# Editing an antibody Fv against the CUB domain of mouse ST14

The target is a CUB domain of mouse suppressor of tumorigenicity 14 protein homolog: CGGFLSDTQGTFSSPYYPGHYPPNINCTWNIKVPNNRNVKVRFKLFYLVDPNVPVGSCTKDYVEINGEKYCGERSQFVVSSNSSKITVHFHSDHSYTDTGFLAEY

The starting Fv, numbered sequentially along each chain, is: VH: QVQLVQSGAELKKPGSSVKVSCKASGYPIAERTNNWVKQAPGQGLEWIGRIKASAGDTHYNQDFKDKATLTVDKSTNTAYMELSSLRSEDTAVYYCARWGDYSFYDWGQGTLVTVSS VL: DIQMTQSPSTLSASVGDRVTITCKASENVKKYLSWYQQKPGKAPKLLIYGASTLKTGVPSRFSGSGSGTDFTLTISSLQPDDFATYYCGQAYNYPFTFGQGTKVEVK

Co-folded model of the target and the binder:
Amino acid sequence: CGGFLSDTQGTFSSPYYPGHYPPNINCTWNIKVPNNRNVKVRFKLFYLVDPNVPVGSCTKDYVEINGEKYCGERSQFVVSSNSSKITVHFHSDHSYTDTGFLAEY
Amino acid sequence: QVQLVQSGAELKKPGSSVKVSCKASGYPIAERTNNWVKQAPGQGLEWIGRIKASAGDTHYNQDFKDKATLTVDKSTNTAYMELSSLRSEDTAVYYCARWGDYSFYDWGQGTLVTVSS
Amino acid sequence: DIQMTQSPSTLSASVGDRVTITCKASENVKKYLSWYQQKPGKAPKLLIYGASTLKTGVPSRFSGSGSGTDFTLTISSLQPDDFATYYCGQAYNYPFTFGQGTKVEVK
């Protein structure tokens, strides 16, 4: 899972999407678009297992971009970069899993 | 498009039980977190609990732990809330709501449960 | 339990007015605060989540601000459709709780 993504646009997803992602994984996508563009990542679907409490700590399953963690059940959202490059990290713990995510850049 | 359609109004006697349904369309309810909320007549909102069937995750507000039971039927894409040992203070409108973005994102139309002797 | 206290309980306003409703949490809820609108006989409707993010389709005259314990919902120019009861709700820690509501009514 993961890889180097160098097209001007494309899609990527959690493993087995739209099935449940596996536990105990770490995936990394390195995205590079043409140098005259800023990269954006749009999460079209996003369903990761939440921590119990406090909500939003993202201690179980999460996506991390630029040091920020994203988890839980979310409506569509966009993460923007001020450069032509972005690194997306996905982590799942040993516990229950969910559908995961579908993203486009 | 997400839609939650709840079962119709219920008139019940004290001591009985009622099972309110919440049929989802536009998403697989067993794979998502669904919440239930109570609104007594003329009053505000009170969270009852949430269920995510695929994760075996059910969490109740302590005030409703002995009152409400949350279940999901995957085959009909329907969430249920059963209220037991009904009393007059259980008279309220009950809403199901889809969880998302740490909020109650989409709501059913509500089900009035009236408990009277 | 985290108590949510709204202010004011009732607000009389005219079309075109700027309306401000406040919500205070008894504990830090960070940004996990949402605003809901409810009209008589209808289900609540989510307006704002994450303290300040508008749900898609909500008019831009609605805005939210704050973090931690103090939050504000603002309607920049009240429209006839905006007369309703507004609730804040926190989803930071169990049990999830709501403010007592603010009724915005015709002056």

All structures and changes in binding described here are predicted, not measured.

## VH R32N + VH D101E

The predicted outcome of VH R32N + VH D101E is a large loss of binding, so the starting Fv remains the parent sequence. In the parent, VH Arg32 lies against target Tyr47 and forms a salt bridge with target Asp98. VH Asp101 pairs backbone to backbone with target Glu73, rests against Arg74 and Ser75, and hydrogen-bonds to the serine's backbone and side chain. The edited Fv cannot be placed reliably, and neither edit can be blamed alone.

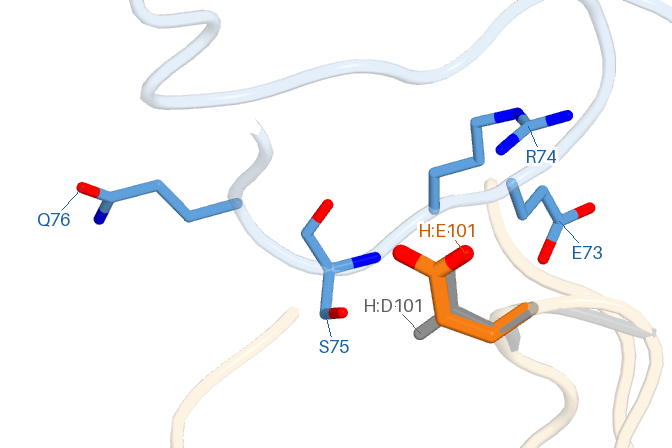
VH D101E laid onto the parent pose, with the old side chain gray, the new one orange and target Glu73 to Gln76 blue. Dashes in these pictures mark polar contacts in a single prediction; the text counts only contacts that most of the models share.

## VH A55N

Predicted affinity after VH A55N stands far below that of the parent sequence, and the edit is dropped. Ala55, in CDR-H2, sits against target Tyr96; with asparagine, no dependable complex emerges. A polar amide probably pays to shed its water beside this aromatic ring and gains little in return.

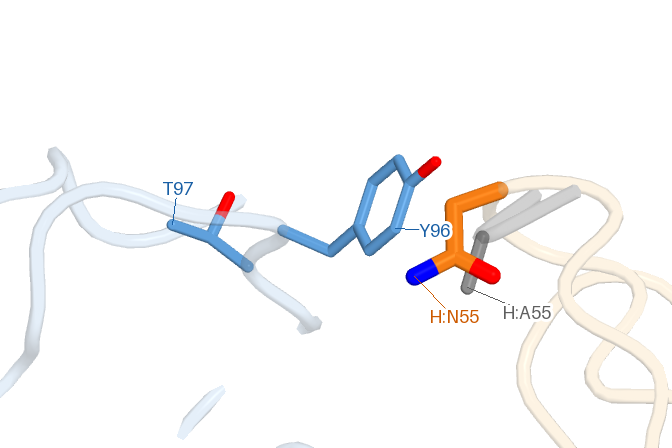
VH A55N beside target Tyr96 and Thr97.

## VH Y105N

The computed binding outlook for VH Y105N is likely neutral, and the parent sequence is retained. VH Tyr105 only grazes target Ser75, and asparagine makes no lasting contact. The hydrogen bond from VL Tyr49 to that serine also disappears, suggesting that neither interaction is essential.

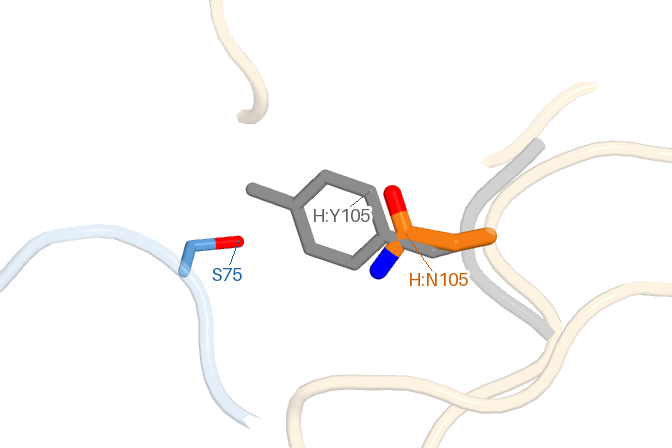
VH Y105N near target Ser75.

## VH D101E + VL Y92L

With VH D101E + VL Y92L, the Fv is expected to bind less readily, and neither edit is kept. VL Tyr92 lies against target Pro54 and shares a backbone hydrogen bond with Val55. Leucine removes a ring suited to stacking on proline, while glutamate may push the VH 101 carboxylate past target Ser75. The new binding geometry is uncertain, and either edit could be responsible.

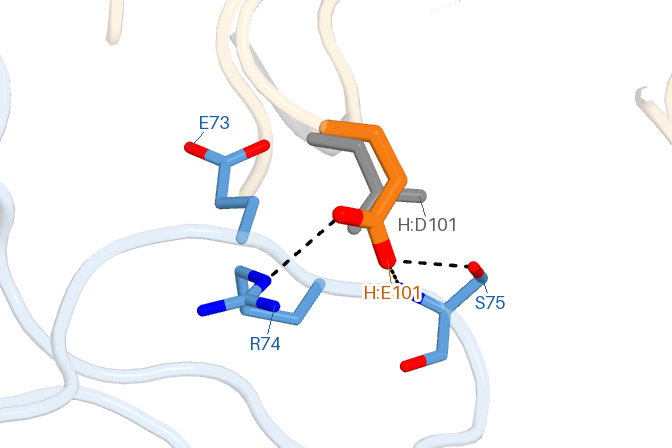
VH D101E with target Glu73, Arg74 and Ser75.

## VH D101I

The modelled outcome of VH D101I is a large loss of binding, so aspartate stays. Isoleucine's side chain cannot accept hydrogen bonds from target Ser75, which may explain why this design finds no well-defined position on the target.

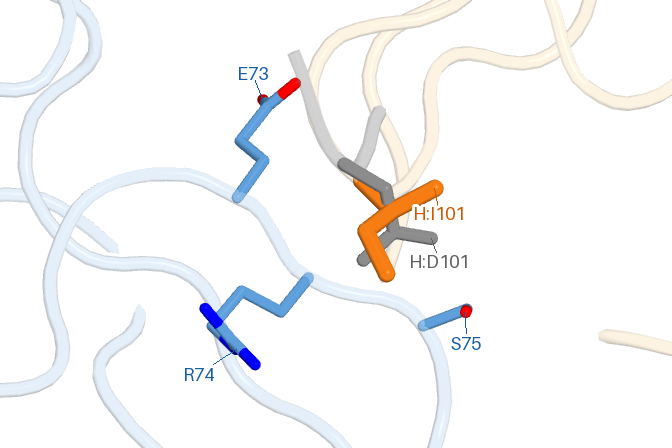
VH D101I beside target Glu73, Arg74 and Ser75.

## VH T33S

Computed affinity after VH T33S falls far below that of the parent sequence, which is retained. VH Thr33 hydrogen-bonds to target Glu73 through both backbone and side chain. Serine keeps the hydroxyl, yet yields no trustworthy complex. Threonine's methyl group may help to aim that hydroxyl or brace CDR-H1.

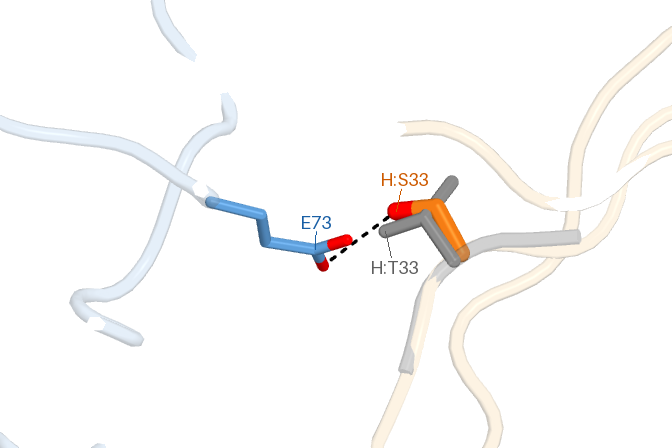
VH T33S next to target Glu73.

## VH D101T

The predicted binding outlook for VH D101T is strongly negative, and the edit is discarded. The contacts with target Glu73 to Ser75 give way to an uncertain arrangement. Threonine can form hydrogen bonds but is neutral and branched near the backbone, so polarity alone appears insufficient.

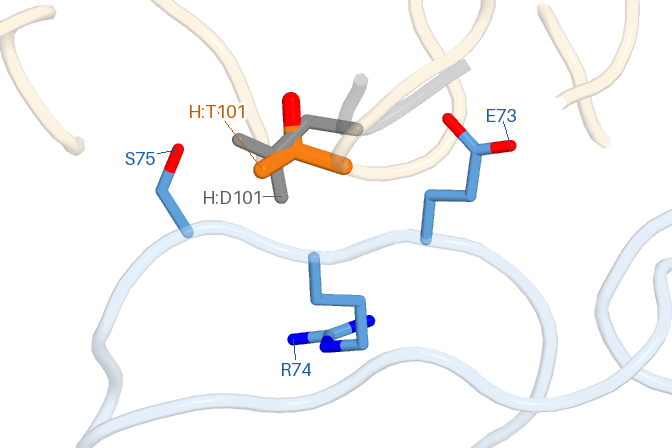
VH D101T with target Glu73, Arg74 and Ser75.

## VH K52R + VH D101S

Carrying VH K52R + VH D101S, the Fv is predicted to bind far less readily, and both edits are dropped. VH Lys52 forms salt bridges with target Glu73 and Asp98. Arginine preserves the charge in a bulkier group, while serine gives up the carboxylate facing target Ser75. No reliable pose results, and the two effects cannot be separated.

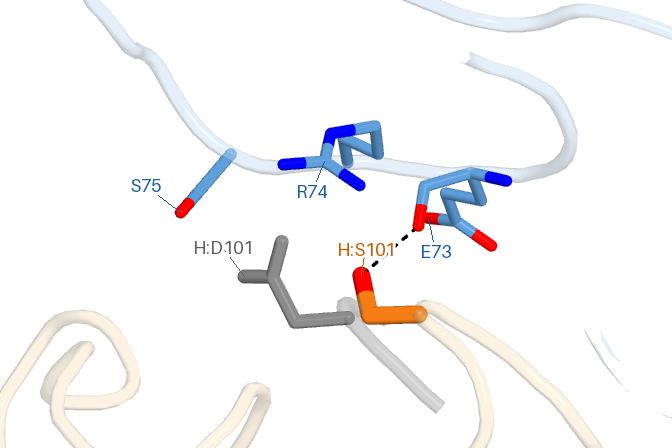
VH D101S near target Glu73, Arg74 and Ser75.

## VH A55L + VL V29I

The predicted outcome of VH A55L + VL V29I is a gain in binding, and this design becomes the parent sequence. VH Leu55 meets target Tyr96 as alanine does, but offers more nonpolar surface. VL residue 29 makes no persistent target contact as either valine or isoleucine. Leucine's chemistry suits the site, although this pair alone cannot show which edit helps.

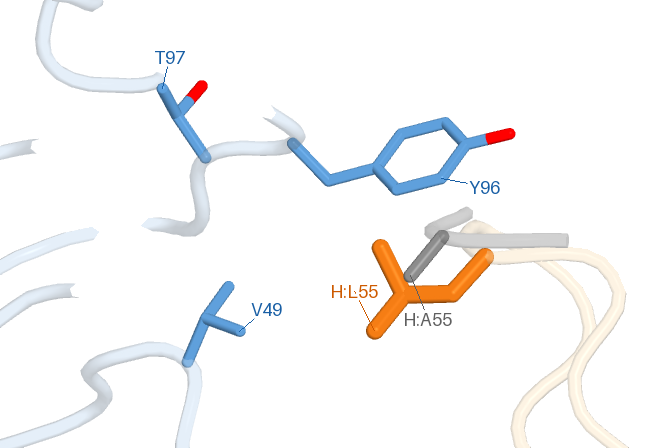
VH A55L with target Val49, Tyr96 and Thr97.

## VL Y32W + VL Y49E

Modelled affinity after VL Y32W + VL Y49E stands far below that of the parent sequence, so both tyrosines stay. VL Tyr32 rests on target Val55, and the framework residue VL Tyr49 hydrogen-bonds to target Ser75. Tryptophan may crowd the first site, or glutamate may bury a charge at the second. The resulting model is too uncertain to say.

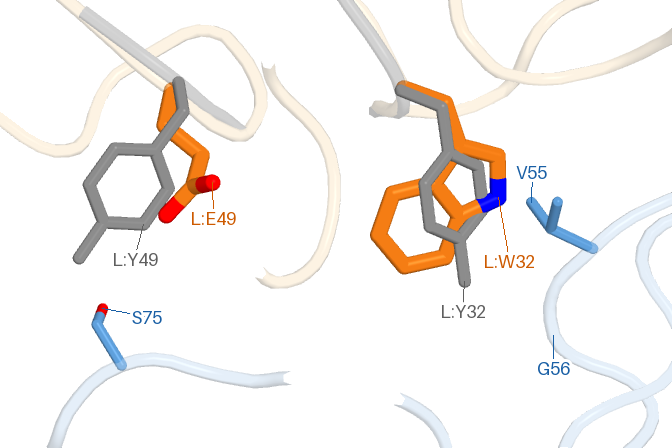
VL Y32W + VL Y49E laid onto the parent pose, with target Val55, Gly56 and Ser75.

## VL A91M

The computed binding outlook for VL A91M is likely positive, and the edit joins the parent sequence. At this CDR-L3 position, alanine and methionine both merely brush target Val55, and a hydrogen bond from VH Tyr102 to target Asp50 is lost. The contacts do not explain the gain.

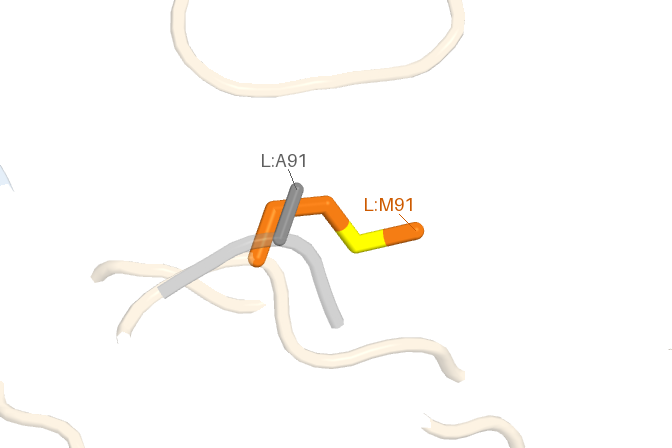
VL A91M, with no target residue close enough to be drawn.

## VH L55N

With VH L55N, the Fv is expected to bind far less readily, so leucine remains. In the current parent, VH Leu55 touches both Val49 and Tyr96 of the target; asparagine leaves the complex poorly defined. Because the two side chains are similar in size, polarity is the likely cause, as with VH A55N.

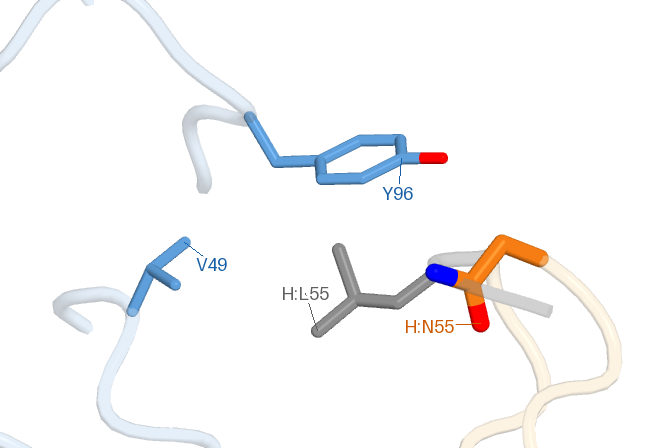
VH L55N laid onto the parent pose, beside target Val49 and Tyr96.

## VH R32K

The computed outcome of VH R32K is a large loss of binding, and the edit is set aside. Lysine retains the positive charge but gives no convincing pose. Arginine's flat guanidinium group is probably better able to lie against target Tyr47 while pairing with Asp98.

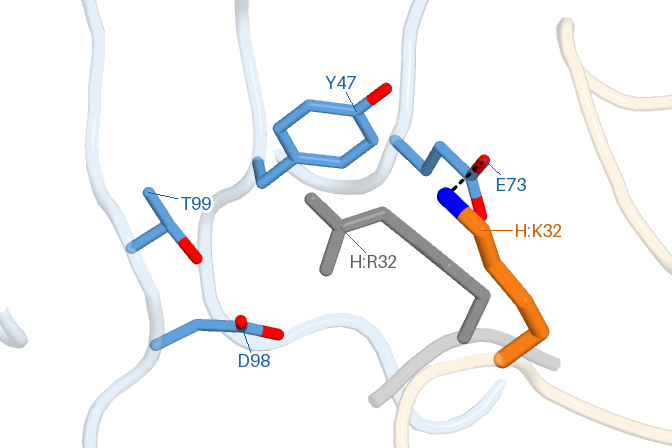
VH R32K among target Tyr47, Glu73, Asp98 and Thr99.

## VH K52N + VH D101Q

Predicted affinity after VH K52N + VH D101Q lies far below that of the parent sequence, which is kept. Neutral amides replace the lysine bridging target Glu73 and Asp98 and the aspartate engaging target Ser75. Either change could account for the lack of a dependable complex.

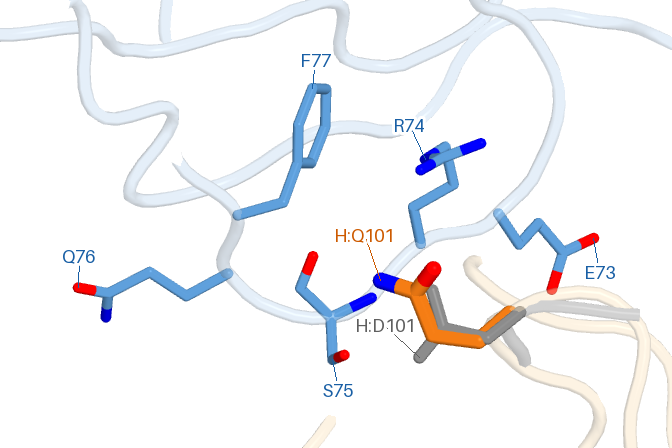
VH D101Q laid onto the parent pose, with target Glu73 to Phe77.

## VH G100L

The modelled binding outlook for VH G100L is likely positive, and the edit is carried forward. Gly100, in CDR-H3, scarcely reaches target Glu73, whereas leucine lies along Glu73, Arg74 and Ser75. Even charged residues have hydrocarbon stems that a nonpolar side chain can cover. This added packing seems to outweigh the lost contact between VH Tyr105 and target Ser75.

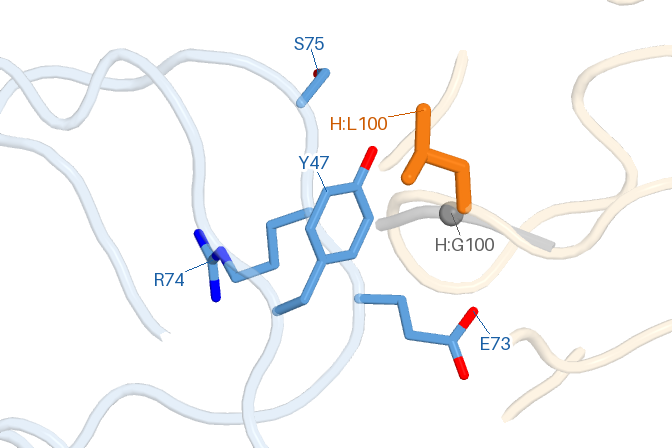
VH G100L with target Tyr47, Glu73, Arg74 and Ser75.

## VH D101Y

Bearing VH D101Y, the Fv is predicted to bind far less readily, and the parent sequence is unchanged. The design has no clear placement on the target. A large aromatic ring presumably cannot reproduce aspartate's close fit and hydrogen bonds to target Ser75.

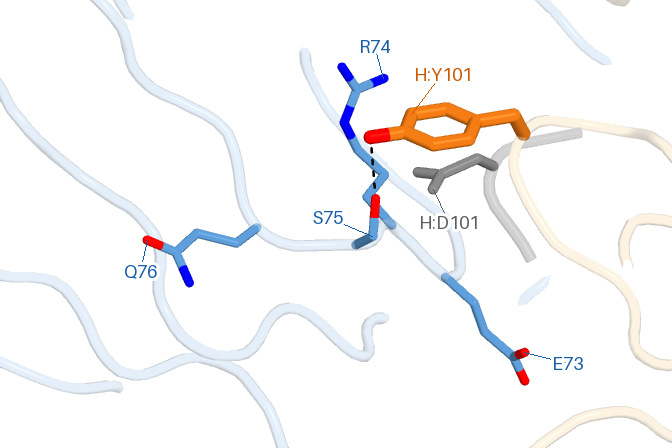
VH D101Y beside target Glu73 to Gln76.

## VH L55A

The predicted outcome of VH L55A is a loss of binding, so leucine is retained. Alanine still meets target Tyr96 but no longer reaches Val49. Elsewhere, VH Asp101 gains a salt bridge to target Arg74, and VL Tyr49 loses its hydrogen bond to target Ser75. Since VL Ile29 stays in place, this reversal isolates a benefit of leucine, probably from its broader nonpolar contact.

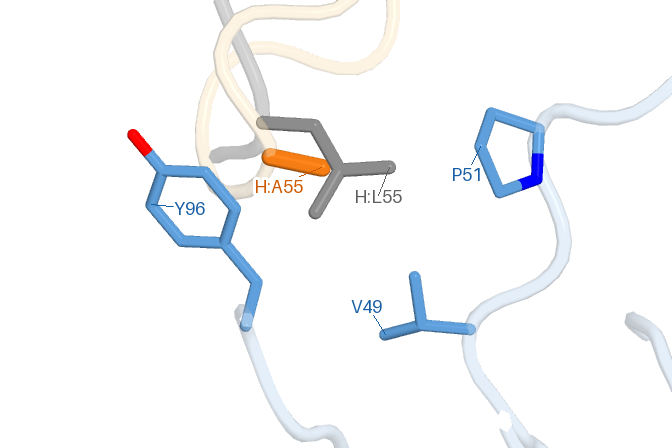
VH L55A with target Val49, Pro51 and Tyr96.

## VH A55L + VH G100L + VL V29I + VL A91M

The best design carries these four edits. Its interface is modelled with confidence, and it is predicted to bind far better than the starting Fv.

Its sequence is: VH: QVQLVQSGAELKKPGSSVKVSCKASGYPIAERTNNWVKQAPGQGLEWIGRIKASLGDTHYNQDFKDKATLTVDKSTNTAYMELSSLRSEDTAVYYCARWLDYSFYDWGQGTLVTVSS VL: DIQMTQSPSTLSASVGDRVTITCKASENIKKYLSWYQQKPGKAPKLLIYGASTLKTGVPSRFSGSGSGTDFTLTISSLQPDDFATYYCGQMYNYPFTFGQGTKVEVK

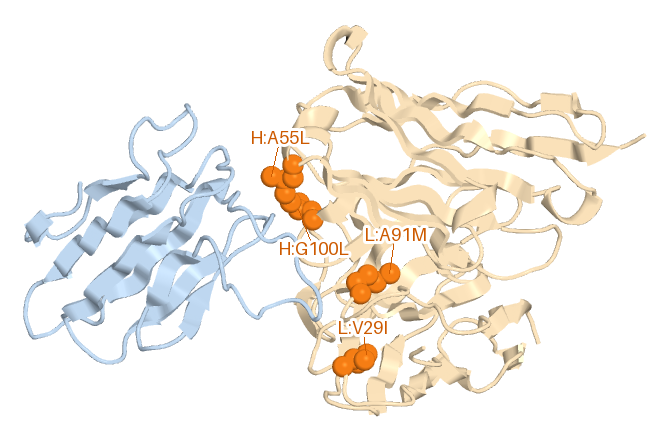
The final complex, with the target pale blue, the Fv pale orange and the edited side chains as orange spheres.

## What the predictions favor

The predictions favor a precise polar core. VH Arg32 engages target Tyr47, Asp98 and, in the final model, Thr99. VH Thr33 hydrogen-bonds to target Glu73, and VH Asp101 holds the target loop from Glu73 to Ser75. VH Lys52 bridges target Glu73 and Asp98 and seems worth keeping, although it is never edited alone.

Around this core, they favor nonpolar bulk: leucine at VH 55 against target Val49 and Tyr96, and leucine at VH 100 along the Glu73 loop. VL Tyr32, Tyr92, Asn93 and Tyr94 cover target Val53 to Val55, though no design isolates their contributions. Methionine is preferred at VL 91 for reasons that remain unclear, and VH 105 tolerates the loss of its ring.

The predictions disfavor a polar amide at VH 55, every design that replaces VH Asp101, and even the conservative edits VH R32K and VH T33S. In the core, this target appears to need a particular side-chain shape as well as a matching charge or hydrogen-bonding group.